User: The starting design is a 64-residue minibinder against a glutaredoxin from Chloroflexota.

Target sequence: MIKLYRKENSQQADAIEAEFHEMVLGYDREVVDEKSAAQMFGMETRLPVITNNEKVVSGGEIPAYIKELKQLMHDWQLFQGDFCYVDDDGEVC

Starting design: EIEIEEIDGIIEIEINANGYYLIIQIDENNIYMYLYTNGVSKFAFVKKSKKKIKEILKFIKKLA

A model of the two together, with the target as the first chain:
Amino acid sequence: MIKLYRKENSQQADAIEAEFHEMVLGYDREVVDEKSAAQMFGMETRLPVITNNEKVVSGGEIPAYIKELKQLMHDWQLFQGDFCYVDDDGEVC
Amino acid sequence: EIEIEEIDGIIEIEINANGYYLIIQIDENNIYMYLYTNGVSKFAFVKKSKKKIKEILKFIKKLA
């Protein structure tokens, strides 16, 4: 399960949610303050934080994680929008 | 976690990894794919072929 922990007013978190929405990716959104985040993830961790089961992604790791999700959704789209024709091997493309 | 079942000549593969839930159903001629993320579902329908199976396996490896 993907969860986004964010402050109420955060441009970075807004951008992350826009990326999730564009990918049509399901996630749980949770608005917390920095004190709650420190209790959950440690004193050095800053919002926004993305979790997926046991995985915790924050800070400089977030752009790479978003890129990974985008690549997965792009690969999925290749199954849906294929312009390939059946060839002599019986394959589509 | 990957689980494989066969029901009435249909092979069902269930993958649950990294917050993704992927169901693949393979019958004689077609492959049906359902990707779920926190209540959001995506569907794909492809004709069964060696090439498509290979591509699907690569995709599964990326989920894990």

How does it sit on the target?

Reply: It has no reliably predicted placement. Every structure and binding effect described here is computed rather than measured. This design is the first incumbent, the running best on which each variant is built and against which it is judged.

User: What do the binder mutations Y20F and Y34W do?

Reply: The variant is predicted to bind better and becomes the incumbent. It takes up a defined position, with binder Phe20, on strand 3, against target Leu25, Leu69, Leu72 and Met73. Binder Trp34, on strand 4, only grazes target Trp76. Shedding the tyrosine hydroxyl plausibly suits the nonpolar patch around position 20, though neither mutation is tested alone.

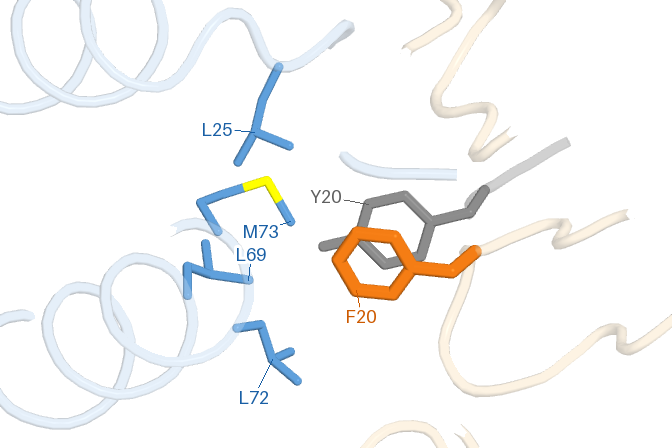
Y20F beside target Leu25, Leu69, Leu72 and Met73, with the old side chain gray, the new one orange and target residues blue. The close-ups each come from a single predicted structure, whose polar contacts are dashed; the text goes by what most predictions agree on, which may be fewer bonds.

User: What about N18M with L35N?

Reply: Predicted affinity falls, and the incumbent stays. In it, binder loop residue Asn18 hydrogen-bonds through its backbone to target Asn52, and Leu35, on binder strand 4, rests on target Trp76. The variant's placement is uncertain. A polar asparagine may be a poor partner for the tryptophan ring, but the methionine could also contribute.

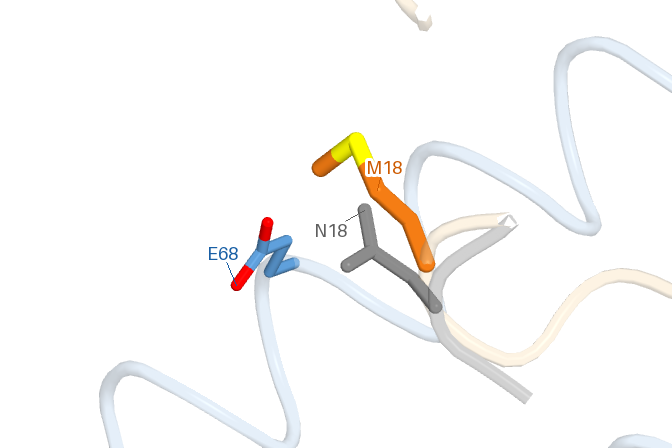
N18M near target Glu68, with the variant laid onto the incumbent's pose.

User: And N38I with K47L?

Reply: This pair is predicted to bind far more weakly and is dropped. Binder Asn38, in a loop, lies against target Met1, Gly26 and Tyr27 and hydrogen-bonds to the backbone of target Ile2. Lys47, on binder strand 5, has no consistent partner. Isoleucine's side chain cannot hydrogen-bond, but the variant has no dependable placement to show which mutation matters.

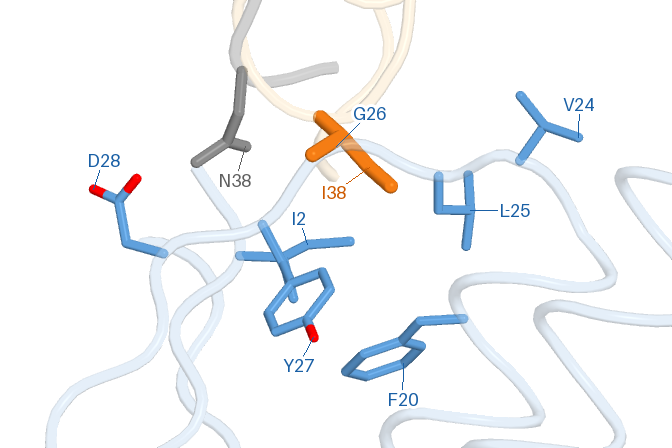
N38I overlaid on the incumbent's pose, near target Ile2, Gly26 and Tyr27.

User: How do M33I and T37I fare?

Reply: They bring a large predicted loss, so neither is kept. On binder strand 4, Met33 contacts target Trp76 and Phe79, while Thr37 touches target Leu25 and Gly26 and hydrogen-bonds to the latter's backbone. The variant no longer docks convincingly, perhaps because isoleucine offers neither methionine's flexible reach nor threonine's hydroxyl.

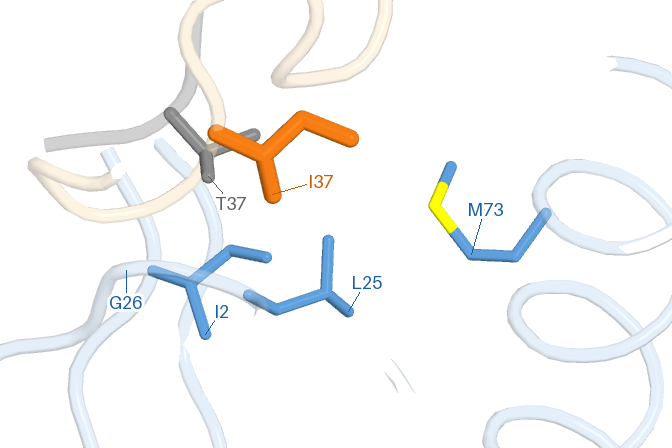
T37I overlaid on the incumbent's pose, beside target Ile2, Leu25, Gly26 and Met73.

User: What happens with T37Q and N38W?

Reply: Predicted binding is about the same, and the incumbent stands. Binder Gln37 preserves threonine's contacts, including the bond to target Gly26. Binder Trp38 still covers target Met1, Gly26 and Tyr27 but lacks the bond to Ile2. Packing also disappears between binder Val40 and target Gly26, and between binder Lys42 and target Val24. The larger side chains may offset these losses.

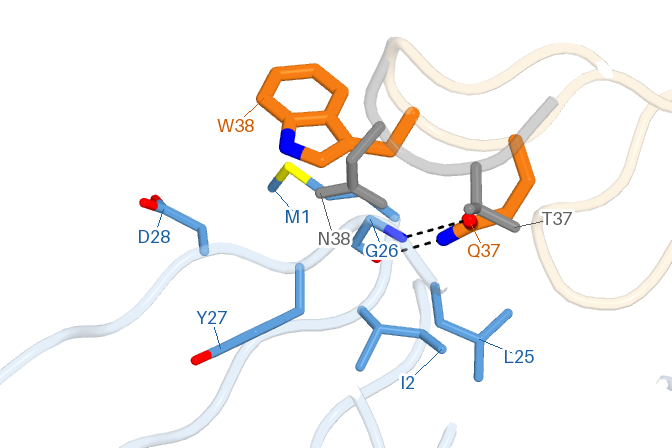
T37Q and N38W with target Met1, Ile2 and Leu25 through Asp28.

User: What does T37N do alone?

Reply: It is predicted to diminish binding sharply and is set aside. Binder Thr37 bonds to the backbone of target Gly26, whereas this variant has no settled position. Asparagine can also hydrogen-bond, so the contacts do not explain the loss.

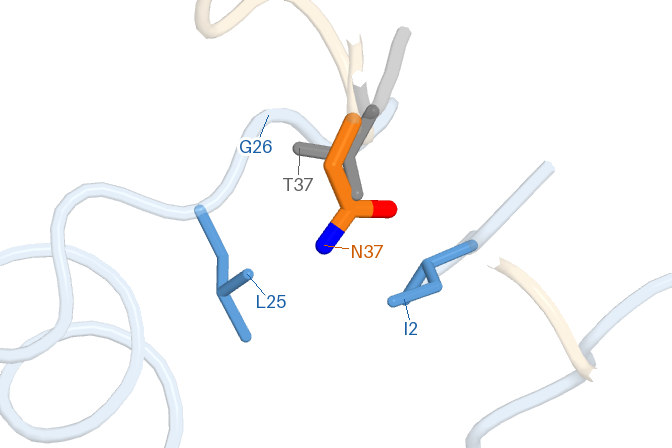
T37N laid onto the incumbent's pose, next to target Ile2, Leu25 and Gly26.

User: And G19T with N38Y?

Reply: The variant is predicted to bind far worse and is discarded. Binder loop residue Gly19 brushes target Met1, Asn52 and Asn53, and binder Asn38 bonds to target Ile2; after mutation, no contacts can be trusted. Threonine may strain a loop that glycine accommodates. Bulk at binder position 38 is a doubtful explanation alone, since tryptophan is tolerated alongside Gln37.

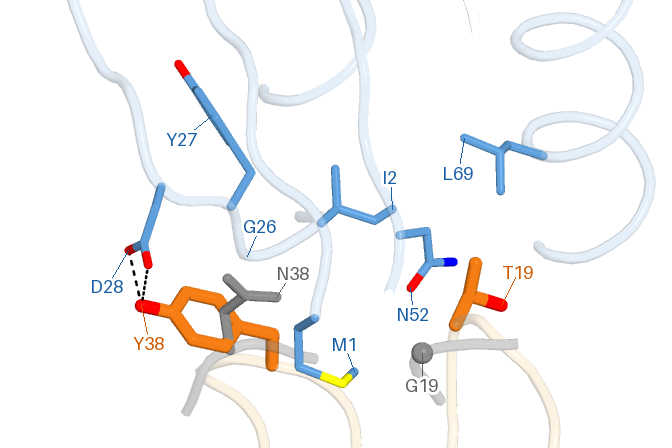
G19T and N38Y among target Met1, Ile2, Gly26, Tyr27 and Asn52.

User: What about W34I and L35F?

Reply: Predicted affinity falls steeply, leaving the incumbent in place. These neighbors on binder strand 4 both meet target Trp76, Trp34 only lightly, and the variant loses its defined placement. Phenylalanine might crowd a spot that fits leucine, but its effect cannot be separated from removing the binder's tryptophan.

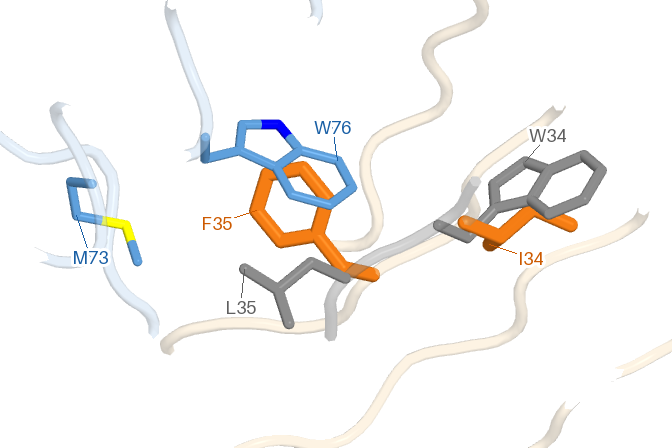
W34I and L35F overlaid on the incumbent's pose, by target Met73 and Trp76.

User: How does T37H compare?

Reply: It is predicted to bind much more weakly and is not retained. The model cannot place it with confidence. Histidine's rigid ring may fit poorly where binder Thr37 approaches target Leu25 and the Gly26 backbone.

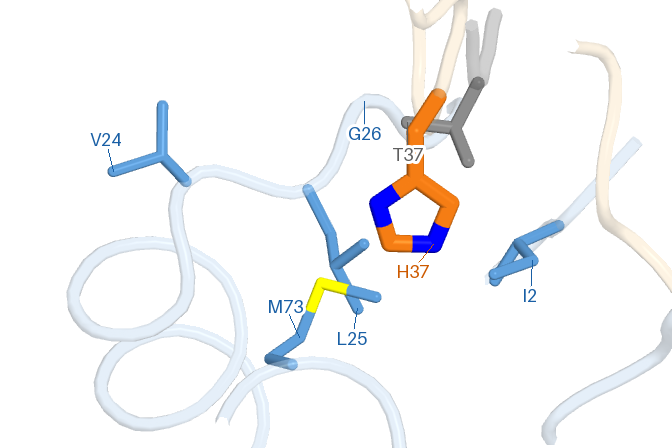
T37H laid onto the incumbent's pose, near target Val24, Leu25 and Gly26.

User: What comes of N38F with K42F?

Reply: The result is a predicted loss, so the incumbent remains. Lys42, on binder strand 5, hydrogen-bonds to the backbones of target Met23 and Val24 and lies along target Val24, Met73 and Trp76. Phenylalanine side chains can replace neither those bonds nor that of binder Asn38, which may explain the variant's uncertain docking.

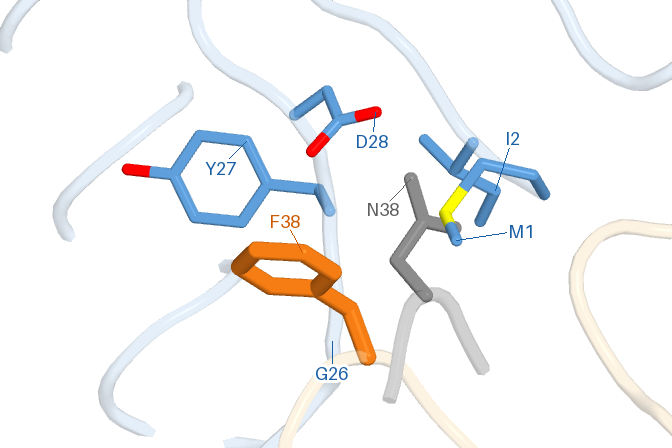
N38F with target Met1, Ile2, Gly26, Tyr27 and Asp28.

User: And K42R?

Reply: Predicted affinity is essentially unchanged, and lysine stays. Binder Arg42 keeps the bonds to target Met23 and Val24 and the contact with Trp76, but stops packing against Val24 and Met73. Either long, positively charged hydrogen-bond donor seems to serve.

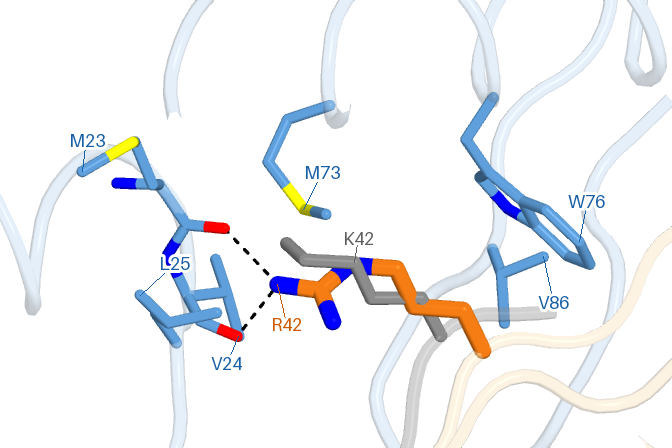
K42R beside target Met23, Val24, Met73 and Trp76.

User: What does L35V do?

Reply: This variant is predicted to bind worse and is dropped. Binder Leu35 leans on target Trp76, while the valine version finds no clear placement. Valine is also nonpolar, which suggests that leucine's reach or shape matters.

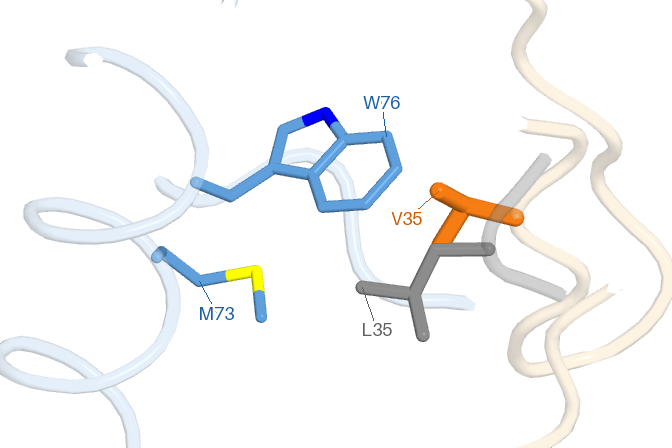
L35V overlaid on the incumbent's pose, with target Met73 and Trp76.

User: What about F45V with F59L?

Reply: They are predicted to diminish binding greatly, and neither carries forward. Phe45, on binder strand 5, has no lasting target contact, but Phe59, on the binder's helix, nestles against target Leu72, Asp75, Trp76 and Phe79. The variant's position is unresolved. Leucine probably covers that helical face less well, though F45V may share the blame.

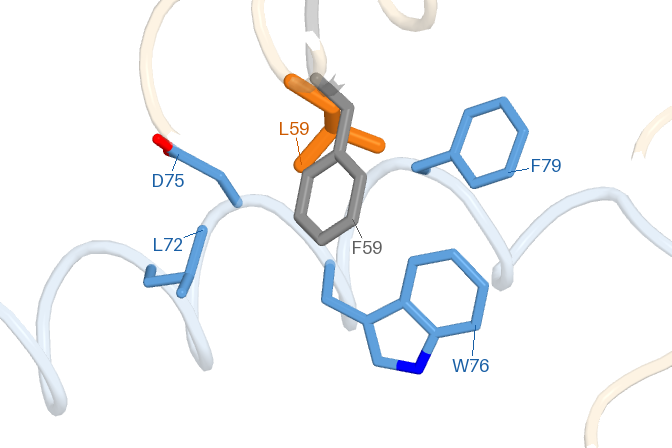
F59L facing target Leu72, Asp75, Trp76 and Phe79.

User: And F45H with K52R?

Reply: Predicted affinity rises, making this the incumbent. Neither old residue engages the target steadily. Now binder His45 meets target Phe83, while Arg52, on the binder's helix, hydrogen-bonds to the backbone of target Leu78, lies against Phe79 and forms a salt bridge with Asp82. Binder Val46 also reaches target Asp82, and binder Lys47 bonds to it through its own backbone while touching target Phe83. The pair appears to extend the interface, with arginine's reach and charge suiting the acidic loop, but neither mutation can take sole credit.

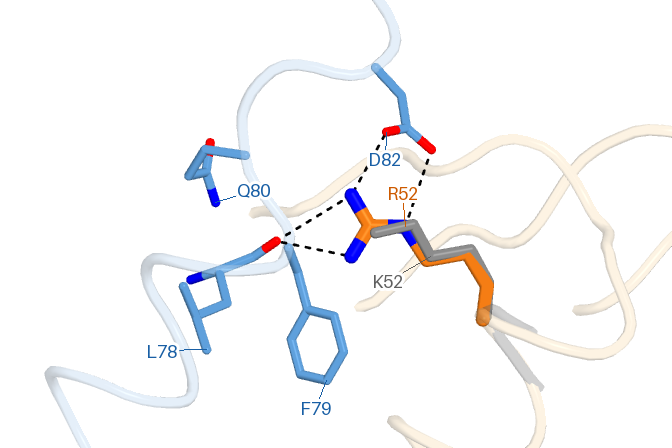
K52R with target Leu78, Phe79, Gln80 and Asp82.

User: What does T37N do on this incumbent?

Reply: Here it is predicted to bind far more tightly, and it is kept. Like threonine, binder Asn37 touches target Gly26 and bonds to its backbone. Binder Asn38 gains packing against target Ile2. Meanwhile, binder Gly19 loses a backbone bond to target Asn52, and binder Lys42 loses its bond to target Met23 and its contact with Met73. These shifts do not explain so large a gain. Given the same mutation's earlier predicted loss, its effect appears to depend on F45H, K52R or both.

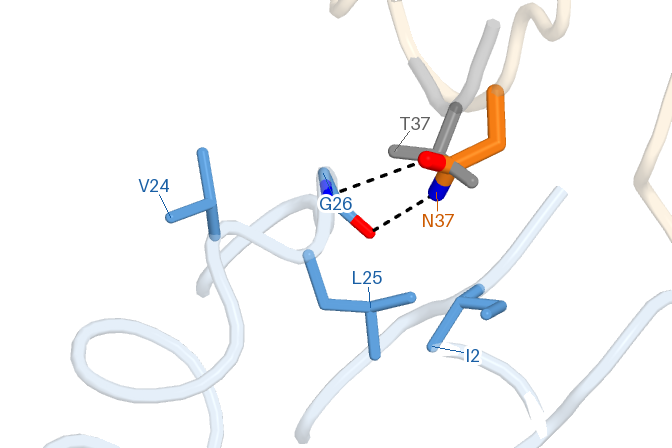
T37N beside target Ile2, Val24, Leu25 and Gly26.

User: How do N30D and K62R fare?

Reply: Predicted binding holds about level, so neither is adopted. Binder position 30, on strand 4, only skims target Phe83 with either residue. On the binder's helix, Arg62 keeps lysine's salt bridge to target Asp75 and adds contact with Leu72, without evident benefit.

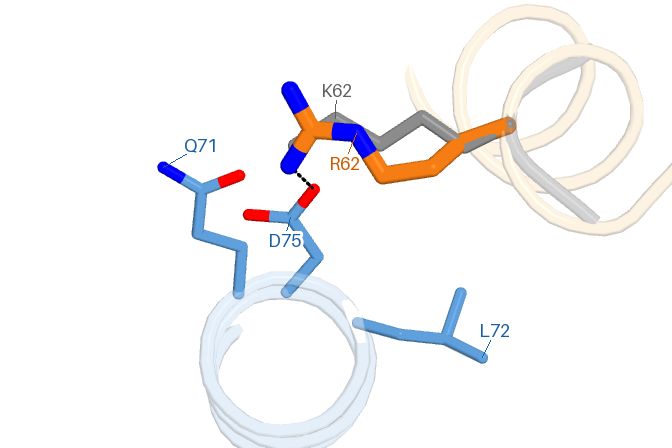
K62R near target Gln71, Leu72 and Asp75.

User: Which design is best overall?

Reply: The one carrying Y20F, Y34W, T37N, F45H and K52R, which has a confidently modelled interface and is predicted to bind far better than the start.

Final design: EIEIEEIDGIIEIEINANGFYLIIQIDENNIYMWLYNNGVSKFAHVKKSKKRIKEILKFIKKLA

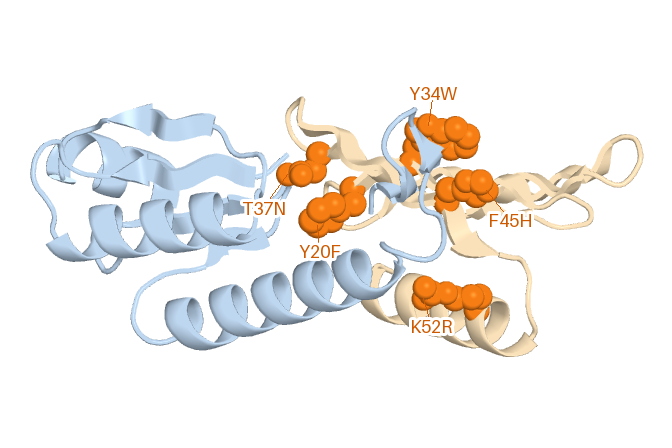
The whole final complex, with the target pale blue, the binder pale orange and side chains that differ from the start as orange spheres.

User: What does this target want from a binder?

Reply: The predictions favor nonpolar cover for its helical face. Binder Phe20 sits on target Leu69, Leu72 and Met73, plus nearby Ile2 and Leu25. Binder Met33 and Phe59 cover target Trp76 and Phe79, with binder Leu35 also against that tryptophan.

Around this core, they favor hydrogen bonds to the target's backbone: binder Asn37 to Gly26, binder Asn38 to Ile2, and lysine or arginine at binder position 42 to Val24. Positive charges at binder positions 52 and 62 pair with target Asp82 and Asp75, and binder His45 with Arg52 extends the interface toward target Phe83.

They disfavor valine at binder position 35 and histidine at 37. Replacing binder Gly19, Met33 or Phe59, or making Lys42 aromatic, also looks risky, though only paired mutations support this. Asparagine at 37 is favored only with His45 and Arg52 present, so a mutation rejected in one design can deserve another look once the interface changes.